Engineer: The target is an Hpt domain-containing protein from Lentisphaerota.

Target sequence: MKQCCKDYLMEQFGDEDVVKEIYAEYANSIQEKLPEFESALASDDWPALDKLAHAVKGNALATGDTGLADVAIALRVAAKMSDKNTATTLFEQMKALAKEI

Starting minibinder: DEEEEEEILELIRKMIKFLIKLFIPRFEAEAEEEDVDEAETFLYTLEDIEDFIKILIRVIRRYIRRFRRRQ

The two are predicted to dock like this:
């Protein structure tokens, strides 16, 4: 569990078992979305990419994963600009950060 | 049983308080800062955190199942 997420969630809930359960579901949610990101990028589906990045941003902020949230915010901008090169680079960064969850 | 039920209720209360914090705008920041452009970036709708609410629901369901296994 990322320390920044543990610290944040412990401040909110004060129960390590609850925090572990929330973090585990957060990790699962991110992993489930990665294939959807792949599909959206492959088909140049910018509205779908934006929606996916929005969901990741929300989950990351709620869990205290500010590093992933920053990447998701930037990915939303790239999707709105239809900037495939930037979106691809940002998605590679997202995948790398997801491995650390 | 009353003790177990109270534990679940307390968890729900904490989750509700957390969700409320996500929706409350920053009034003090608006008074102190001139930069209030796109303040909607701080506003959270149900759609903004729908997936996180699903996470919380899954956690609640897991705790309910745990308590029901005692008998």
């Amino acid at each position: 569990m990322k320390q920044c997420c543990k610290d944040y969630l412990m401040e909110q809930f004060g129960d390590e078992d609850v925090v572990k359960e929330i973090y585990a579901e957060y990790a699962n949610s991110i992993q489930e979305k990665l294939p959807e990101f792949e599909s959206a990028l492959a088909s140049d589906d910018w509205p779908a990419l934006d929606k996916l990045a929005h969901a990741v941003k929300g989950n990351a902020l709620a869990t205290g994963d500010t590093g992933l949230a920053d990447v998701a915010i930037a990915l939303r901008v790239a999707a709105k600009m239809s900037d495939k090169n930037t979106a691809t680079t940002l998605f590679e960064q997202m995948k790398a950060l997801a491995k650390e969850i | 049983d009353e003790e177990e039920e109270e534990e679940i209720l307390e968890l729900i209360r904490k989750m509700i308080k957390f969700l409320i914090k996500l929706f409350i705008p920053r009034f003090e920041a608006e008074a102190e800062e001139e930069d209030v452009d796109e303040a909607e970036t701080f506003l959270y709708t149900l759609e903004d955190i729908e997936d996180f609410i699903k996470i919380l629901i899954r956690v609640i369901r897991r705790y309910i199942r745990r308590f029901r296994r005692r008998q």

Analyst: All structures and outcomes here come from computation, not from experiment.

Engineer: Binder Lys14 rests against target Phe13 and hydrogen-bonds to its backbone. What does Lys14 to Phe do?

Analyst: Predicted affinity falls, so the starting design remains the current lead. No reliable pose emerges, but the loss of lysine's hydrogen-bonding group may be responsible.

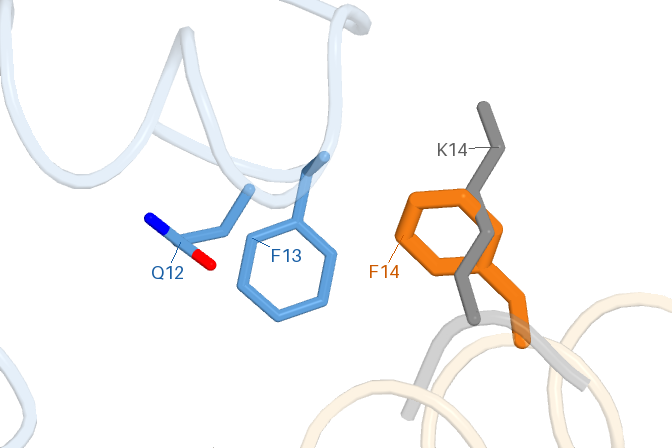
Binder Lys14 to Phe near target Gln12 and Phe13, with the old side chain gray, the new one orange and target residues blue. Only one of the repeated predictions is pictured each time, with dashes for its possible hydrogen bonds; the description keeps to bonds found in a majority of the models.

Engineer: Binder Arg58 lies against target Glu25 and forms a salt bridge with it. What about Arg58 to Gln?

Analyst: Computed binding is about level, and the lead stays. Gln still touches Glu25 without the salt bridge, suggesting that this charge pair adds little.

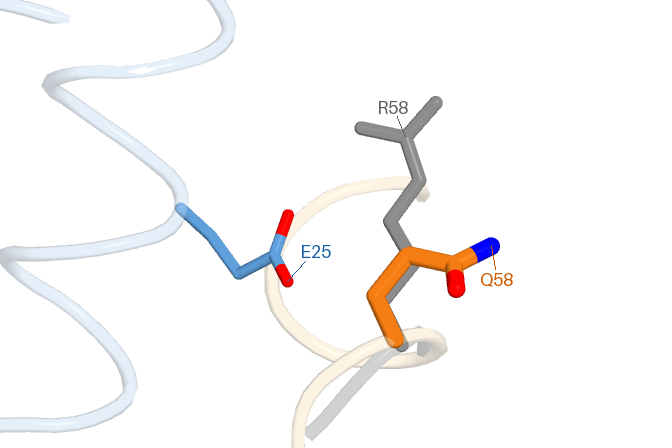
Binder Arg58 to Gln beside target Glu25.

Engineer: And Lys14 to Tyr with Tyr63 to Val? These binder positions contact target Phe13 and Val18, respectively.

Analyst: That mutant underperforms badly in silico and cannot be placed with confidence. Losing Lys14 may hurt again, and the smaller Val may not reach Val18, but the effects cannot be separated.

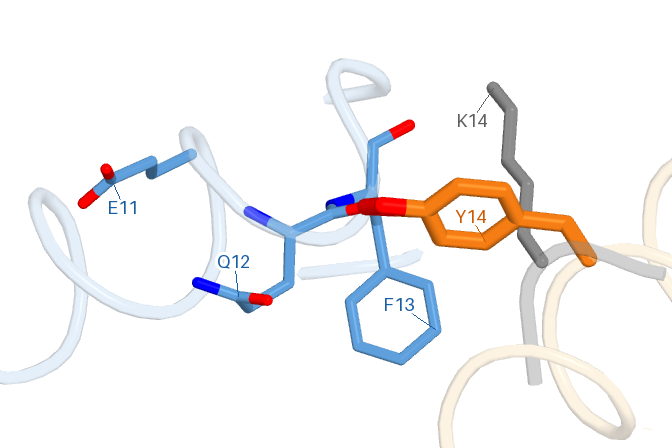
Binder Lys14 to Tyr near target Glu11, Gln12 and Phe13.

Engineer: Binder Ile55 sits against target Ile22, Glu25 and Tyr26, and its neighbor Leu56 also meets Ile22. How does Ile55 to Asn with Leu56 to Trp fare?

Analyst: Predicted binding is far weaker, with no dependable pose. Polar Asn probably suits this largely hydrophobic patch poorly, and bulky Trp may crowd it.

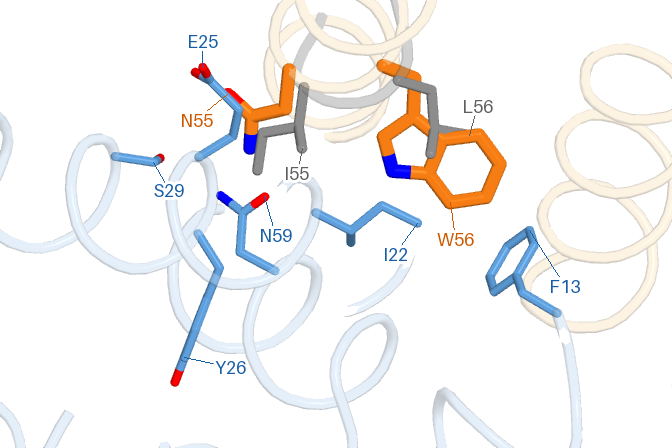
Binder Ile55 to Asn and Leu56 to Trp around target Ile22, Glu25 and Tyr26.

Engineer: What about Ile55 to Met at that patch, plus Asp51 to Glu, where the binder has a salt bridge to target Lys33?

Analyst: Computed binding goes down, and the binder's placement is uncertain. Both mutations preserve chemical character, so side-chain length or shape may matter at one or both positions.

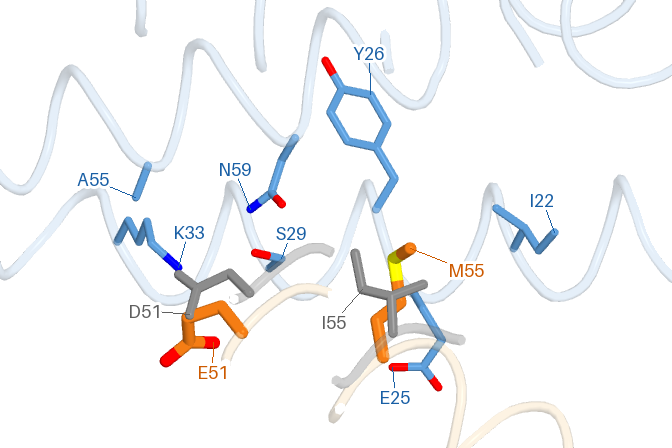
Binder Ile55 to Met and Asp51 to Glu near target Ile22, Tyr26 and Lys33.

Engineer: Back at binder Arg58, the partner of target Glu25, what does Arg58 to Asn give?

Analyst: Predicted affinity hardly moves, so Arg stays. Asn touches and hydrogen-bonds to Glu25, while binder Leu22 gains contact with target Ala62. The salt bridge again looks dispensable.

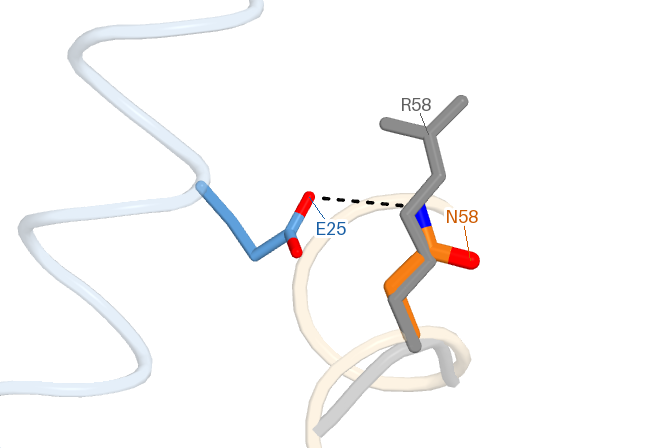
Binder Arg58 to Asn beside target Glu25.

Engineer: On the binder's first helix, Leu11 leans on target Val18. What happens with Leu11 to Phe?

Analyst: It underperforms the lead in silico. Phe still meets Val18, and binder Met15 and Leu22 reach target Ile22 and Ala62, but binder Ile55 loses target Tyr26. The larger ring may shift the helices at the expense of central packing.

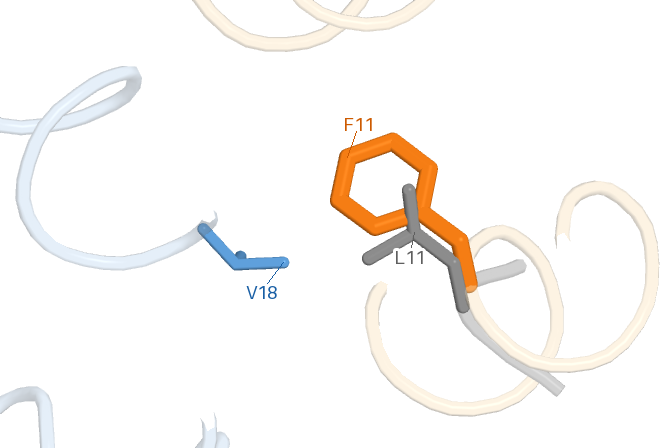
Binder Leu11 to Phe beside target Val18.

Engineer: Binder Phe52 contacts target Ile22 and Ala62, and its backbone hydrogen-bonds to Asn59. What about Phe52 to Trp, with Leu56 to Gln changing another partner of Ile22?

Analyst: Predicted binding is weaker, and no pose is trustworthy. Trp may be too large, or Gln too polar for the surface around Ile22.

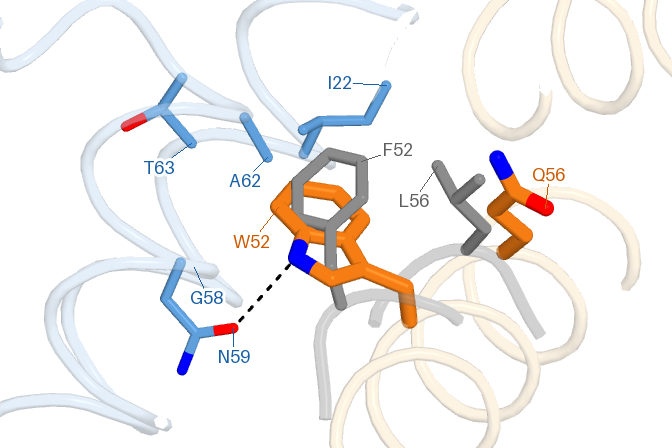
Binder Phe52 to Trp and Leu56 to Gln near target Ile22, Asn59 and Ala62.

Engineer: Binder Met15 only grazes target Phe13. What follows from Met15 to His?

Analyst: Predicted affinity falls sharply, leaving no clear pose. That light contact doesn't explain the drop, though Met may help the binder's own helices pack.

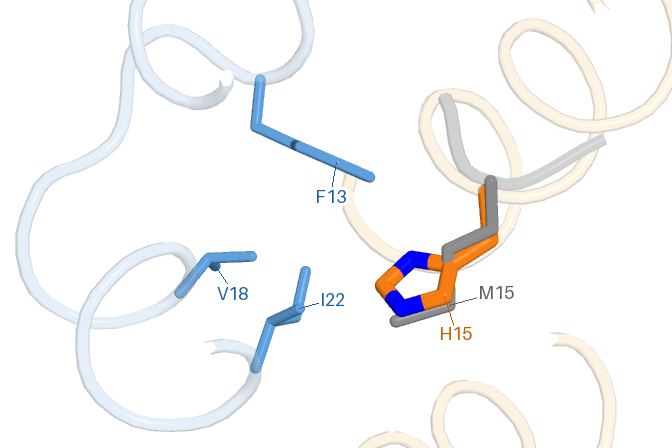
Binder Met15 to His near target Phe13, Val18 and Ile22.

Engineer: On the binder's second helix, Ala39 has no lasting target contact, and Asp48 hydrogen-bonds to target His54. How about Ala39 to Glu with Asp48 to Ser?

Analyst: Computed binding goes up greatly, making this mutant the current lead. Ser48 rests against His54, binder Leu22 meets target Ala62, and binder Arg26 touches target Gly58 and hydrogen-bonds to its backbone. The smaller, neutral Ser may let the binder settle closer, but neither mutation can be credited alone.

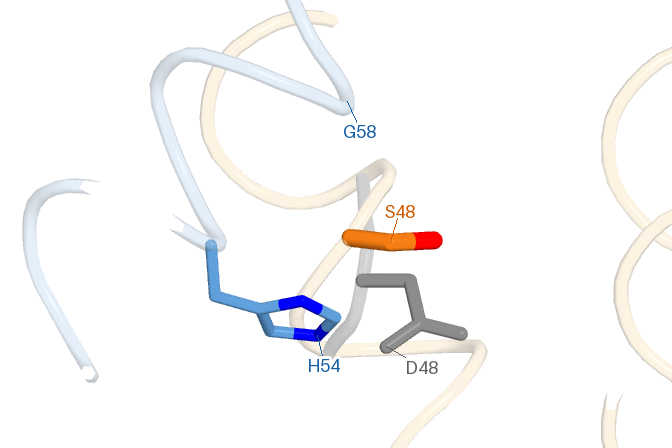
Binder Asp48 to Ser near target His54 and Gly58.

Engineer: In this lead, binder Arg58 still pairs with target Glu25. What does Arg58 to Tyr do?

Analyst: The two perform about equally in silico, so the lead stands. Tyr keeps touching Glu25. Binder Arg62 loses its Glu25 salt bridge, and binder Tyr44 loses a hydrogen bond to target His54 and packing against target Arg76. Position 58 appears tolerant.

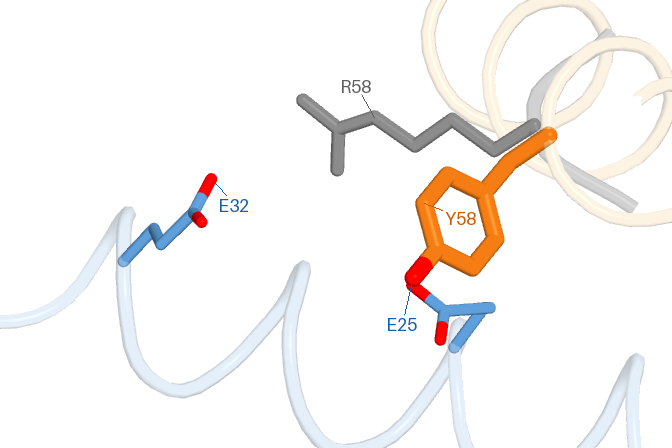
Binder Arg58 to Tyr near target Glu25 and Glu32.

Engineer: And binder Ile55 to Arg, where Ile contacts target Ile22, Glu25 and Tyr26?

Analyst: Predicted binding is much weaker. Arg still touches Glu25 and Tyr26 and hydrogen-bonds to target Asn59, Thr63 and the Ile22 backbone, but binder Phe52 loses Ile22 and binder Tyr44 loses its packing against target Arg76. The new bonds probably cannot repay burying a long, charged side chain.

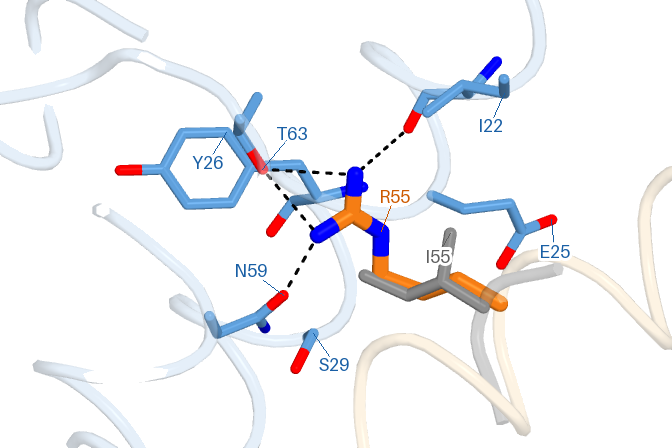
Binder Ile55 to Arg among target Ile22, Tyr26, Asn59 and Thr63.

Engineer: Binder Glu7, on the first helix, makes no consistent target contact. What about Glu7 to Phe?

Analyst: Predicted affinity rises, and Phe7 joins the lead. It brushes target Asp15 and Val18, while binder Tyr44 loses packing against target Arg76. Removing a negative charge near Asp15 may help, as may a little hydrophobic cover for Val18.

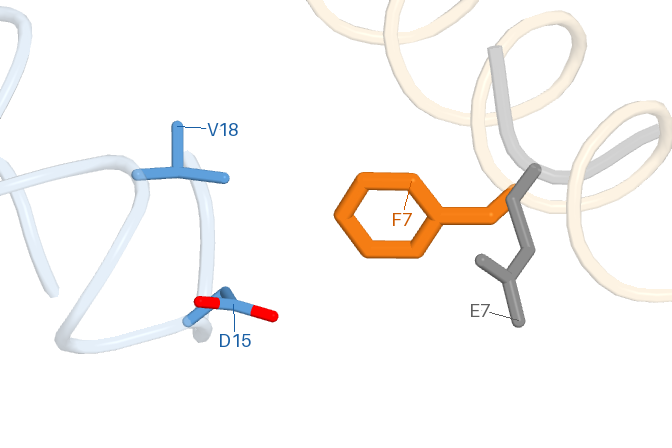
Binder Glu7 to Phe near target Asp15 and Val18.

Engineer: Binder Val59 nestles against target Glu21 and Ile22. How does Val59 to Lys compare?

Analyst: Computed binding goes down steeply, with no reliable pose, so Val stays. Despite the nearby glutamate, this spot probably needs a compact hydrophobic side chain.

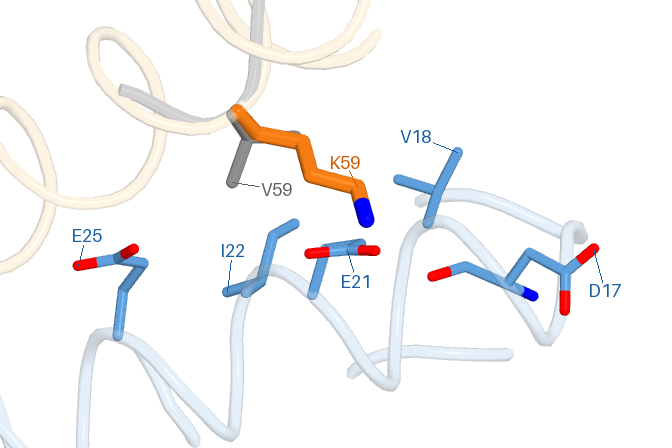
Binder Val59 to Lys, laid onto the earlier design's pose, near target Val18, Glu21 and Ile22.

Engineer: Binder Ile49, on the second helix, has no regular partner on the target. What does Ile49 to Leu do?

Analyst: This mutant outperforms the lead in silico and replaces it. Leu also lacks a steady target contact, and binder Phe18 loses target Ala62, so the contacts don't explain the gain.

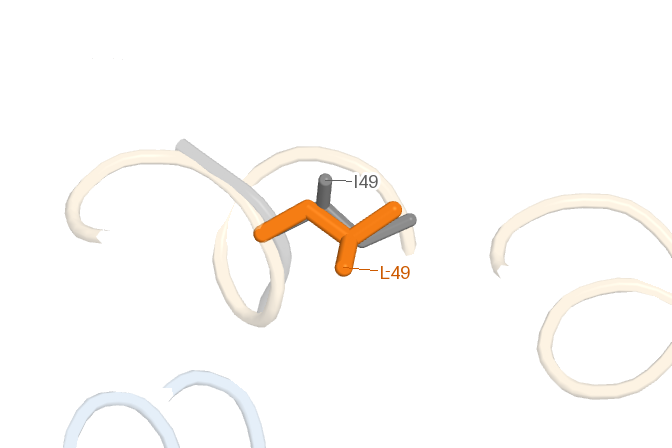
Binder Ile49 to Leu, with no target residue close enough to draw.

Engineer: Binder Phe18 contacts target Tyr8, Gln12 and Phe13, while binder Tyr44 lies against target His54 and hydrogen-bonds to it and Arg76. What about Phe18 to Ala with Tyr44 to His?

Analyst: Predicted binding is essentially unchanged, and neither mutation is kept. Ala18 only skims Phe13, His44 keeps the His54 contacts but not Arg76, and binder Phe52 loses target Ile22. Those contacts may be dispensable here, or the mutations may offset each other.

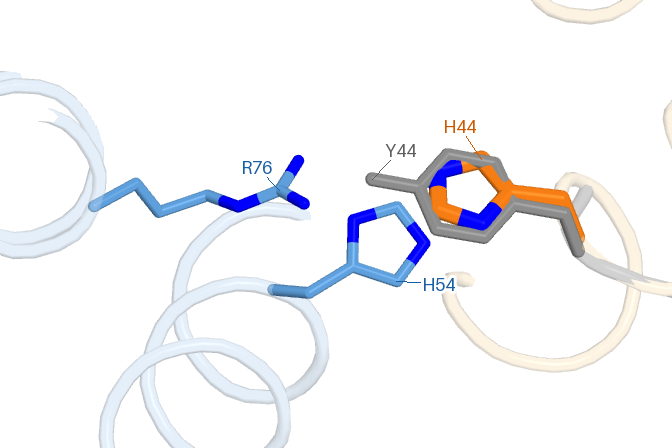
Binder Tyr44 to His near target His54 and Arg76.

Engineer: Which design is best overall?

Analyst: The one carrying Glu7 to Phe, Ala39 to Glu, Asp48 to Ser and Ile49 to Leu. Its predicted binding is far stronger than the starting design's, and its interface is modelled confidently.

Final sequence: DEEEEEFILELIRKMIKFLIKLFIPRFEAEAEEEDVDEEETFLYTLESLEDFIKILIRVIRRYIRRFRRRQ

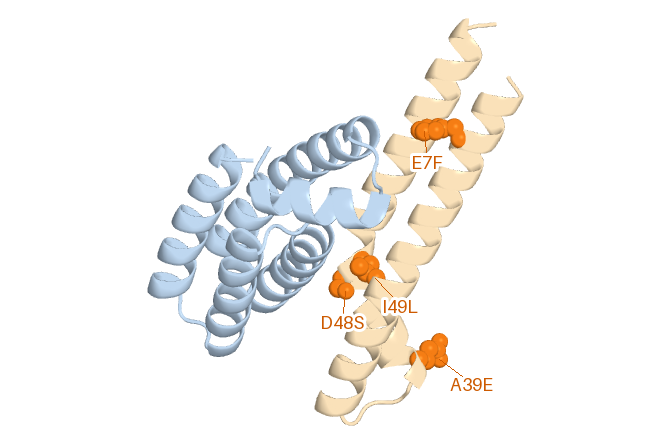
The final complex, with the target pale blue, the binder pale orange and side chains that differ from the start as orange spheres.

Engineer: What does this target want from a binder?

Analyst: The predictions favor a closely fitted hydrophobic center, with binder Phe52, Ile55, Leu56 and Val59 around target Ile22. Beside it, they favor binder Leu11, Met15 and a hydrogen-bonding Lys14 at target Phe13 and Val18, and Phe over Glu at binder position 7. Binder Ser48, facing target His54, is favored together with Glu39, as is Leu at binder position 49.

Around the edge, binder Asp51 pairs with target Lys33, and binder Arg62 and Arg66 with target Glu21, though their individual worth is untested. Binder position 58 accepts Gln, Asn or Tyr. The predictions argue most against charge at binder positions 55 and 59 or His at 15, and also against Phe at 11 or 14.